The site on this B12-binding domain-containing protein from Eubacteriales poses a problem of mixed chemistry. Acidic side chains lie among hydrophobic ones, beside a strand near the end of the chain, and a binder that covers them must make up for the water it strips from charged and polar groups.

Target sequence: MRKVLLGKLGLDAHWRGAAVVAKYLMDKGYEVVYVGNQTPEQMVESAIQEDPSLIGVSMLSGSHILLMSKFMQLLQDKEMKDIPVVLGGTIPKQDKAKLQELGVACVYTPGDSLDTLGDFISGINVNTVNS

The starting binder is a nanobody: QVQLVESGGGLVQAGGSLRLSCAASGFTDSIIRMHWYRQAPGKEREWVAAIGTRKGKTHYADSVKGRFTISRDNAKNTVYLQMNSLKPEDTAVYYCNVRAYSRYRGSRKYWGQGTQVTVSA

Predicted starting complex, target first:
């Protein structure tokens, strides 16, 4: 089962959007670990513990470039940058390119459907193999 | 063929020490992280420690910090868990886990069969 770590960065009080995404992913058969509001440091600590196949970040704040820059740098510092990161929320379309330069694999903006997110996640080539 | 073979488990009195080993062989993908997990009877599996293979960065669960040390031997593709000041709460099956990566197959996780650690009061 593919594990998704899902959290919100920053002072985002809007829980409903992240809960909808979590429910969507669980209905599609993913194991979802939802950690709520996190600092970049806390989110990286959760990623170390969970070793997920994917990290999903939700944000509704205007600090998205700063927070994602810090988060992506922390992932690199901890040798965790192999895990693809998806960002969703009220992200201006013009910021997609900058976020992708930081290493964000996919940016979900207002107007995108959950099916677009689901298609991206299903295309990621990861498996769990017993030895 | 990929193999993960744990060893070093056993019975020890509280306050004692054990050293676990996990030998990884047969990998064609790059091993990028190695982990220890544990599972006590009737409990969910919990993460214990991790080590990255490029820079050797180590990480520990709060419950074991200061008592356990993860380390690795690159030449032998072996990860170790030195467990000191053992407590009855450390009783569990300890599992080795390896994450490996290649361009062609992506990222994969591999599990060993586990080794029993029992800490008596």
């Amino acid at each position: 089962m593919r594990k998704v770590l899902l959290g919100k960065l920053g002072l985002d009080a809007h829980w409903r959007g992240a809960a909808v995404v979590a429910k969507y992913l669980m209905d599609k058969g993913y194991e979802v670990v939802y950690v709520g509001n996190q600092t970049p440091e806390q989110m990286v600590e959760s990623a170390i513990q969970e070793d997920p196949s994917l990290i999903g970040v939700s944000m509704l704040s205007g600090s998205h470039i700063l927070l994602m820059s810090k988060f992506m740098q922390l992932l690199q510092d901890k040798e965790m940058k192999d895990i693809p990161v998806v960002l969703g929320g009220t992200i201006p379309k013009q910021d997609k390119a900058k976020l992708q330069e930081l290493g964000v694999a996919c940016v979900y903006t207002p107007g995108d459907s959950l099916d677009t997110l689901g298609d991206f996640i299903s295309g990621i080539n990861v498996n769990t193999v017993n030895s | 063929q990929v193999q993960l073979v744990e060893s070093g488990g056993g019975l020890v009195q509280a306050g004692g020490s054990l050293r676990l080993s996990c030998a990884a062989s047969g990998f064609t993908d790059s091993i990028i992280r190695m982990h220890w997990y544990r599972q006590a009877p009737g409990k969910e599996r919990e993460w214990v420690a991790a080590i990255g293979t490029r820079k050797g960065k180590t990480h520990y669960a709060d419950s074991v910090k200061g008592r356990f040390t993860i380390s690795r031997d690159n030449a032998k593709n072996t990860v170790y868990l030195q467990m000191n000041s053992l407590k009855p709460e450390d009783t569990a099956v300890y599992y080795c886990n390896v994450r490996a990566y290649s361009r062609y197959r992506g990222s994969r996780k591999y599990w060993g069969q586990g080794t029993q650690v029992t800490v008596s009061a």

Both chains are numbered sequentially, with no antibody numbering scheme. All structures and effects of sequence changes described here are computed, and none is measured. Each variant is built on, and compared with, the best design so far, called the incumbent.

## Variant 1: G52F

Binder G52, in CDR2, only grazes target E79. The predicted outcome of G52F is a gain of affinity, and the variant becomes the incumbent.

The new ring lies against target I48, E79 and M80, probably covering nonpolar surface that glycine leaves open. CDR2 gives up several backbone hydrogen bonds to target E79, while binder R54 gains a salt bridge to it and binder S107 reaches target D82.

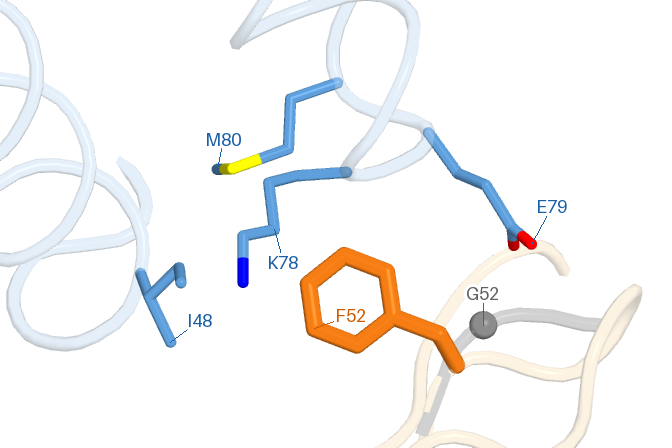
G52F beside target I48, K78, E79 and M80, with the old side chain gray, the new one orange and target residues blue. Here and below, any dashes link polar atoms that lie close in one sampled model; only those that persist from model to model count as bonds in the text.

## Variant 2: I32N

Binder I32, in CDR1, rests against target D82. Relative to the incumbent, I32N makes the predicted interaction neither stronger nor weaker, and it is set aside.

Asparagine finds no lasting partner, and the neighbouring binder R33 adjusts its contacts. The isoleucine's touch on the target seems to be worth little.

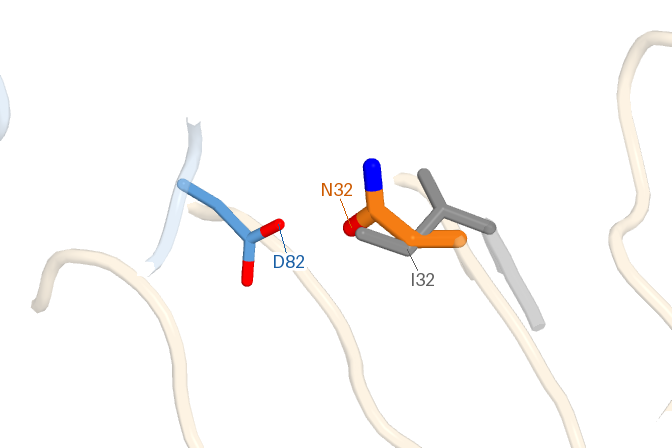
I32N with target D82.

## Variant 3: R108K

Binder R108, in CDR3, brushes target N127 and T128. R108K leaves the modelled hold on the target as it was, so the incumbent stands.

Lysine keeps the charge but makes no steady contact. There was probably little here to lose.

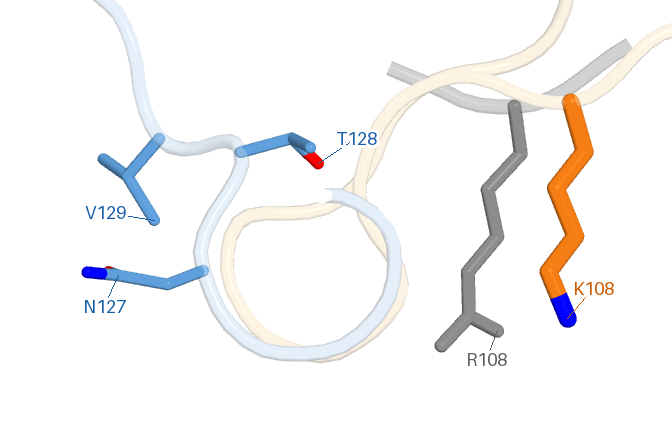
R108K near target N127, T128 and V129.

## Variant 4: Y101A+R108Y+K109I

In CDR3, Y101 leans on target D82 and R108 skims the target strand. Binder K109 hydrogen-bonds to the backbone of target D51 and pairs backbone to backbone with V129, but sits near the like charge of target K3. The triple variant is predicted to bind about as tightly as the incumbent and is not kept.

Binder A101 loses contact, Y108 meets target N127, and I109 retains only the backbone pairing. Shedding a repulsion may offset losing a hydrogen bond, though these effects cannot be separated.

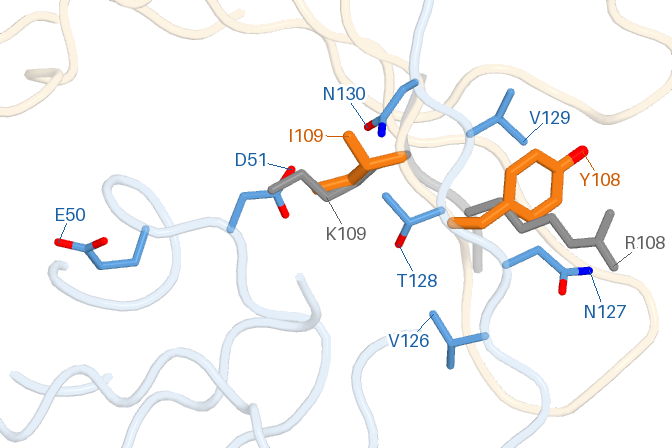
K109I and R108Y with target E50, D51 and V126 through N130.

## Variant 5: F52S

Binder F52 covers target I48, E79 and M80. One would expect the F52S variant to bind more weakly than the incumbent, so phenylalanine stays.

Serine hydrogen-bonds to target E79 but no longer reaches I48 or M80. Together with the glycine result, this suggests that nonpolar bulk is worth more here than a small polar group.

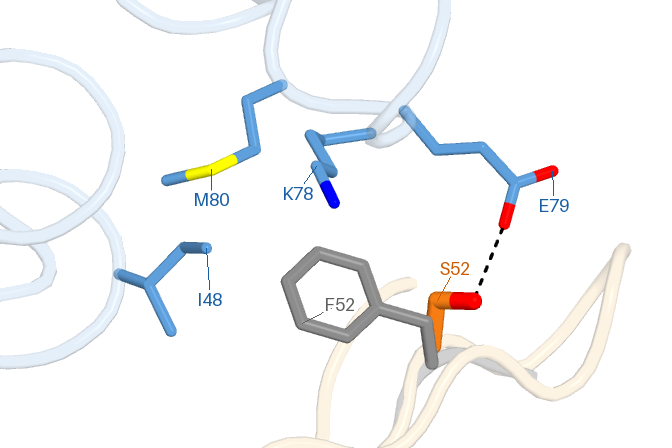
F52S among target I48, K78, E79 and M80.

## Variant 6: R33H+N97K+R108I

Binder R33, in CDR1, forms salt bridges with target D51 and D82, bonds to the E79 backbone and lies against M80. In CDR3, N97 is at the edge of target D51, and R108 at the edge of N127 and T128. In the prediction, these replacements greatly impair binding, and they are dropped.

Binder H33 still touches target M80 and bonds to the K78 backbone, but its salt bridges are gone. Binder I108 remains marginal. New bridges from binder K97 to target D51 and binder R99 to target D82 do not rescue the variant. Losing R33 is a plausible cause, although this combination does not isolate it.

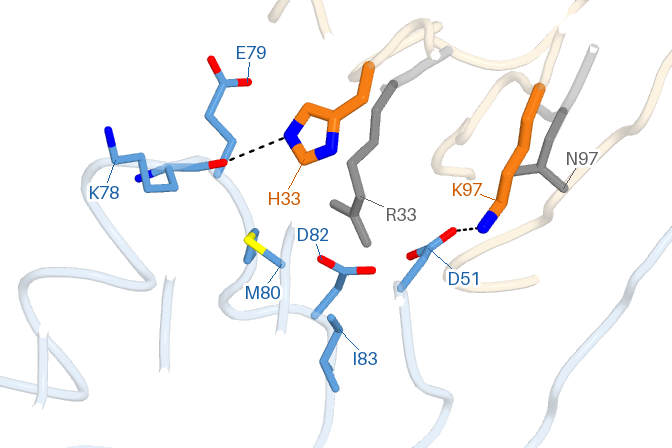
R33H and N97K with target D51, K78, E79, M80, D82 and I83.

## Variant 7: I32L+Y101H+Y104E

Binder I32 and Y101 both touch target D82, while Y104, in CDR3, has no stable partner. The computed outcome is a gain of affinity, and all three replacements enter the incumbent.

Binder L32 keeps the contact with target D82, whereas H101 and E104 make none that lasts. Binder R33 and R99 settle against target D51. The benefit may be indirect, and no single replacement can claim it.

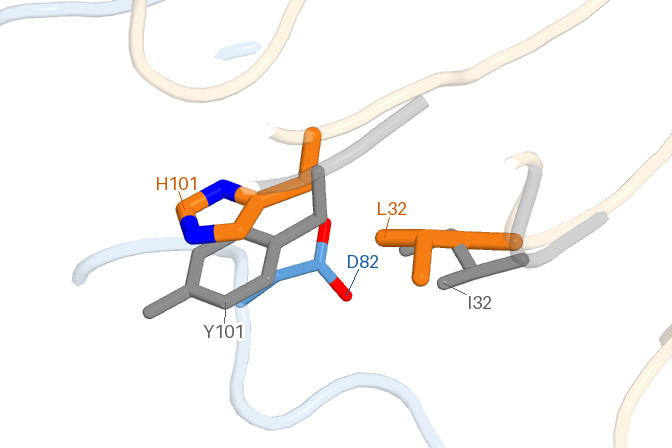
I32L and Y101H beside target D82.

## Variant 8: R54N+A100S+K109R

Binder R54, in CDR2, forms a salt bridge with target E79, and A100, in CDR3, makes no steady contact. Binder K109 bonds to the target D51 backbone near K3. Relative to the incumbent, this set makes the predicted interaction stronger, and it is carried forward.

Binder N54 touches target E79 without the bridge, and S100 has no partner. Binder R109 bonds to the backbones of target E50 and D51, lies along D51 and T128, and pairs its main chain with N127 and V129. Arginine's broad hydrogen-bonding group could explain the gain despite target K3 remaining close, but it is not tested alone.

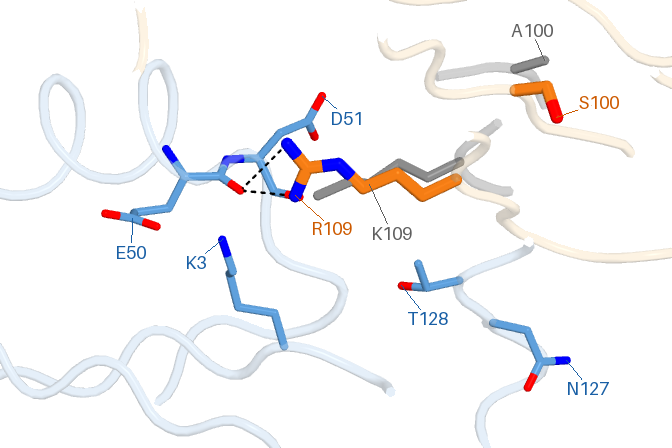
K109R and A100S with target K3, E50, D51, N127 and T128.

## Variant 9: K57T+S100A+H101Y

Binder K57, in CDR2, has no persistent target contact, nor do S100 and H101. Replacing them leaves the predicted hold as it was, and the incumbent remains.

The new residues are equally unengaged. Since two of them restore starting residues, S100 and H101 probably contribute little to the earlier gains.

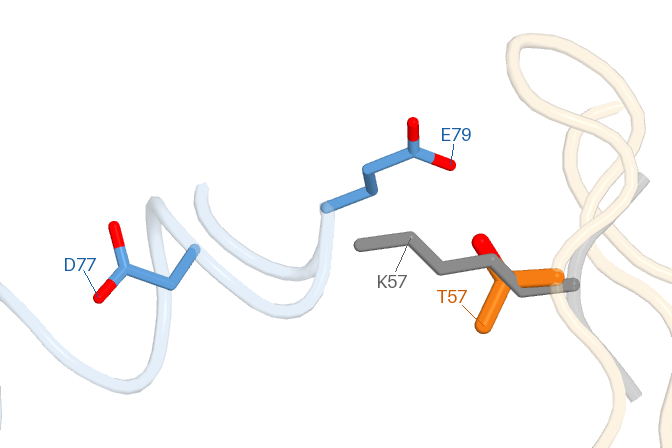
K57T near target D77 and E79.

## Variant 10: L32G+R105Y+S107G

Binder L32 touches target D82. In CDR3, the backbone of R105 bonds to target N125, while S107 pairs with the backbones of N125 and N127 and rests on V126. The modelled complex binds far less tightly than the incumbent, and the variant is discarded.

The binder shifts position. Both glycines lose contact, Y105 meets target I124, and binder F52 leaves target I48. Glycine's flexibility may unsettle the strand pairing, but any of the replacements could contribute.

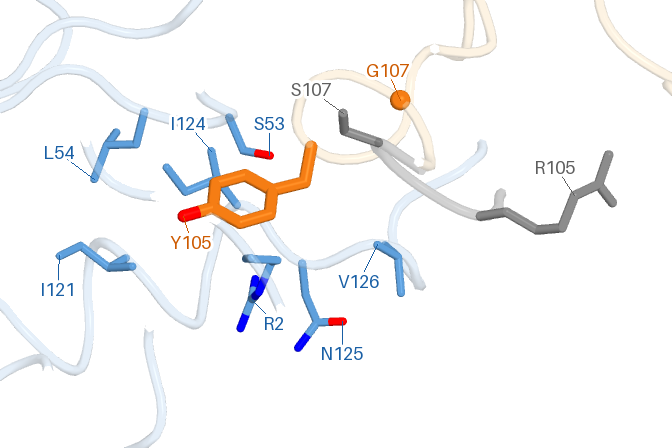
R105Y and S107G, with the old binder laid onto the new pose, near target I121, I124, N125 and V126.

## Variant 11: R33I

Binder R33 spans target D51 and D82 with salt bridges and also engages E79 and M80. One would expect R33I to bind far more weakly than the incumbent, which therefore keeps arginine.

Isoleucine holds on to nothing, and binder H35 loses target D51 too. Binder R99 again picks up target D82 without restoring the result. This lone replacement suggests that a long, positive side chain organises the acidic centre, consistent with the histidine variant.

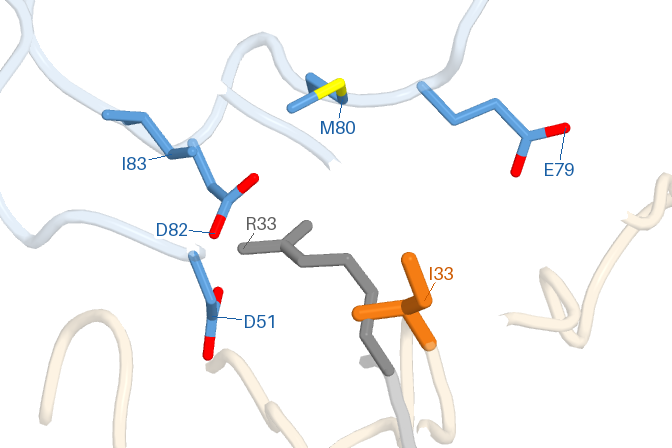
R33I with target D51, E79, M80, D82 and I83.

## Variant 12: H35M

Binder H35, in CDR1, sits against target D51 and hydrogen-bonds to it. By prediction, H35M severely impairs binding, and it is not adopted.

Methionine preserves the touch but not the hydrogen bond, and a new salt bridge from binder R109 to target D51 does not compensate. A covered carboxylate probably needs a well-placed polar partner here.

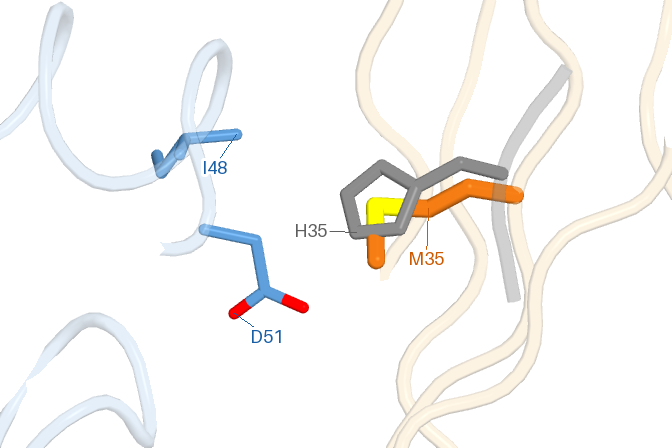
H35M beside target I48 and D51.

## Variant 13: R99F+S107A+R109P

In CDR3, R99 forms a salt bridge with target D51 and bonds to the backbones of D51 and P52. Binder S107 and R109 pair with the target strand, and R109 also reaches target E50 and D51. The predicted outcome is a large loss of affinity, so the incumbent is unchanged.

The binding geometry moves. Binder F99 touches target D51 and P52 without polar bonds, A107 bonds through its backbone to target S53, and P109 only grazes S53. Proline lacks the backbone NH used in strand pairing and phenylalanine cannot balance an acid, so either or both may be responsible.

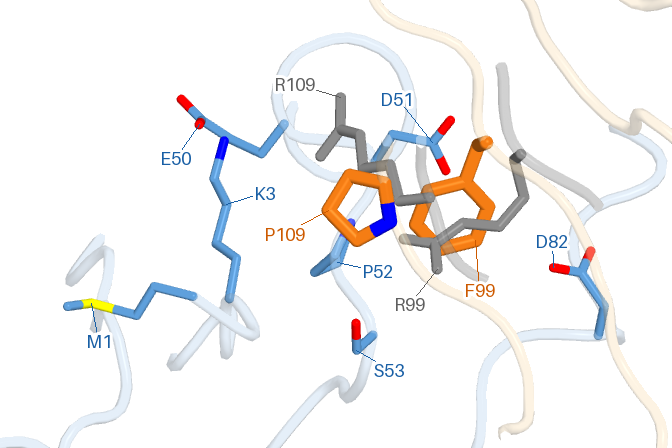
R99F and R109P near target K3, E50, D51, P52, S53 and D82.

## Variant 14: K55R

Binder K55, in CDR2, lies against target E79. Relative to the incumbent, K55R makes the computed interaction neither stronger nor weaker, and lysine is retained.

Arginine adds a salt bridge to target E79 and a hydrogen bond to the D77 backbone. Such bonds may gain little where water competes for them.

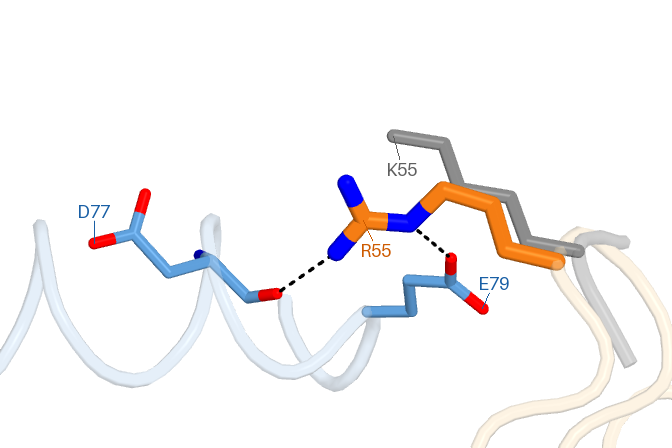
K55R with target D77 and E79.

## Variant 15: E104Q

Binder E104 makes only glancing contact with target N125. E104Q leaves the expected hold as it was and is not carried forward.

Glutamine is just as peripheral, suggesting that negative charge is unimportant here.

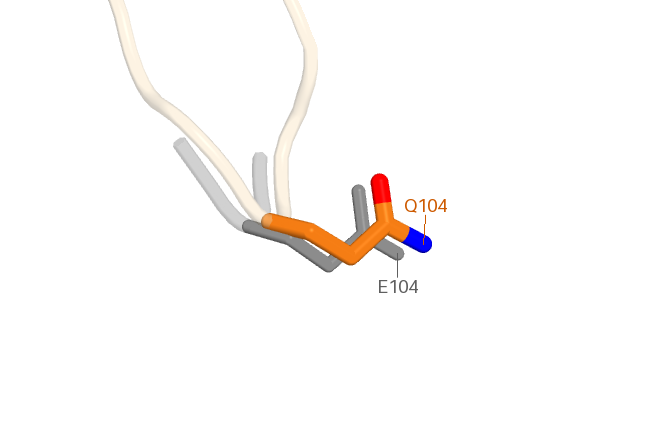
E104Q, with no target residue close enough to be drawn.

## What the target wants

The overall best is variant 8, carrying I32L+G52F+R54N+A100S+Y101H+Y104E+K109R. It is predicted to bind far better than the starting design, with a confidently modelled interface.

Final sequence: QVQLVESGGGLVQAGGSLRLSCAASGFTDSILRMHWYRQAPGKEREWVAAIFTNKGKTHYADSVKGRFTISRDNAKNTVYLQMNSLKPEDTAVYYCNVRSHSRERGSRRYWGQGTQVTVSA

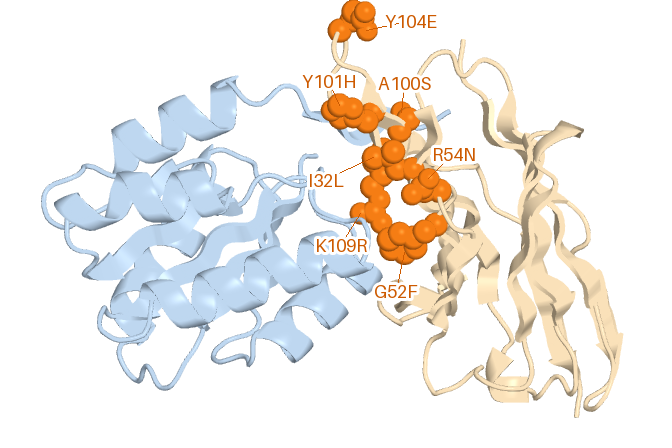
The final complex, with the target pale blue, the binder pale orange and side chains that differ from the start as orange spheres.

The predictions favor positive and hydrogen-bonding partners around target D51 and D82: arginine at binder position 33 and histidine at 35, each supported by a single replacement, and probably arginine at 99. They also favor a large hydrophobic side chain, such as phenylalanine, at binder position 52 to cover target I48 and M80, with framework W47 also against I48.

Along target N125 to S131, the favored designs preserve backbone pairing through binder S107, R109 and W111. Arginine at 109 also reaches target E50 and D51, though its benefit is seen only in combination.

Binder positions 55, 57, 100, 101, 104 and 108 appear tolerant of the replacements tried, and a salt bridge to target E79 seems optional. The predictions argue against nonpolar substitutes for the partners of target D51, a small residue at binder position 52 and, less certainly, glycine or proline in the strand-pairing part of CDR3.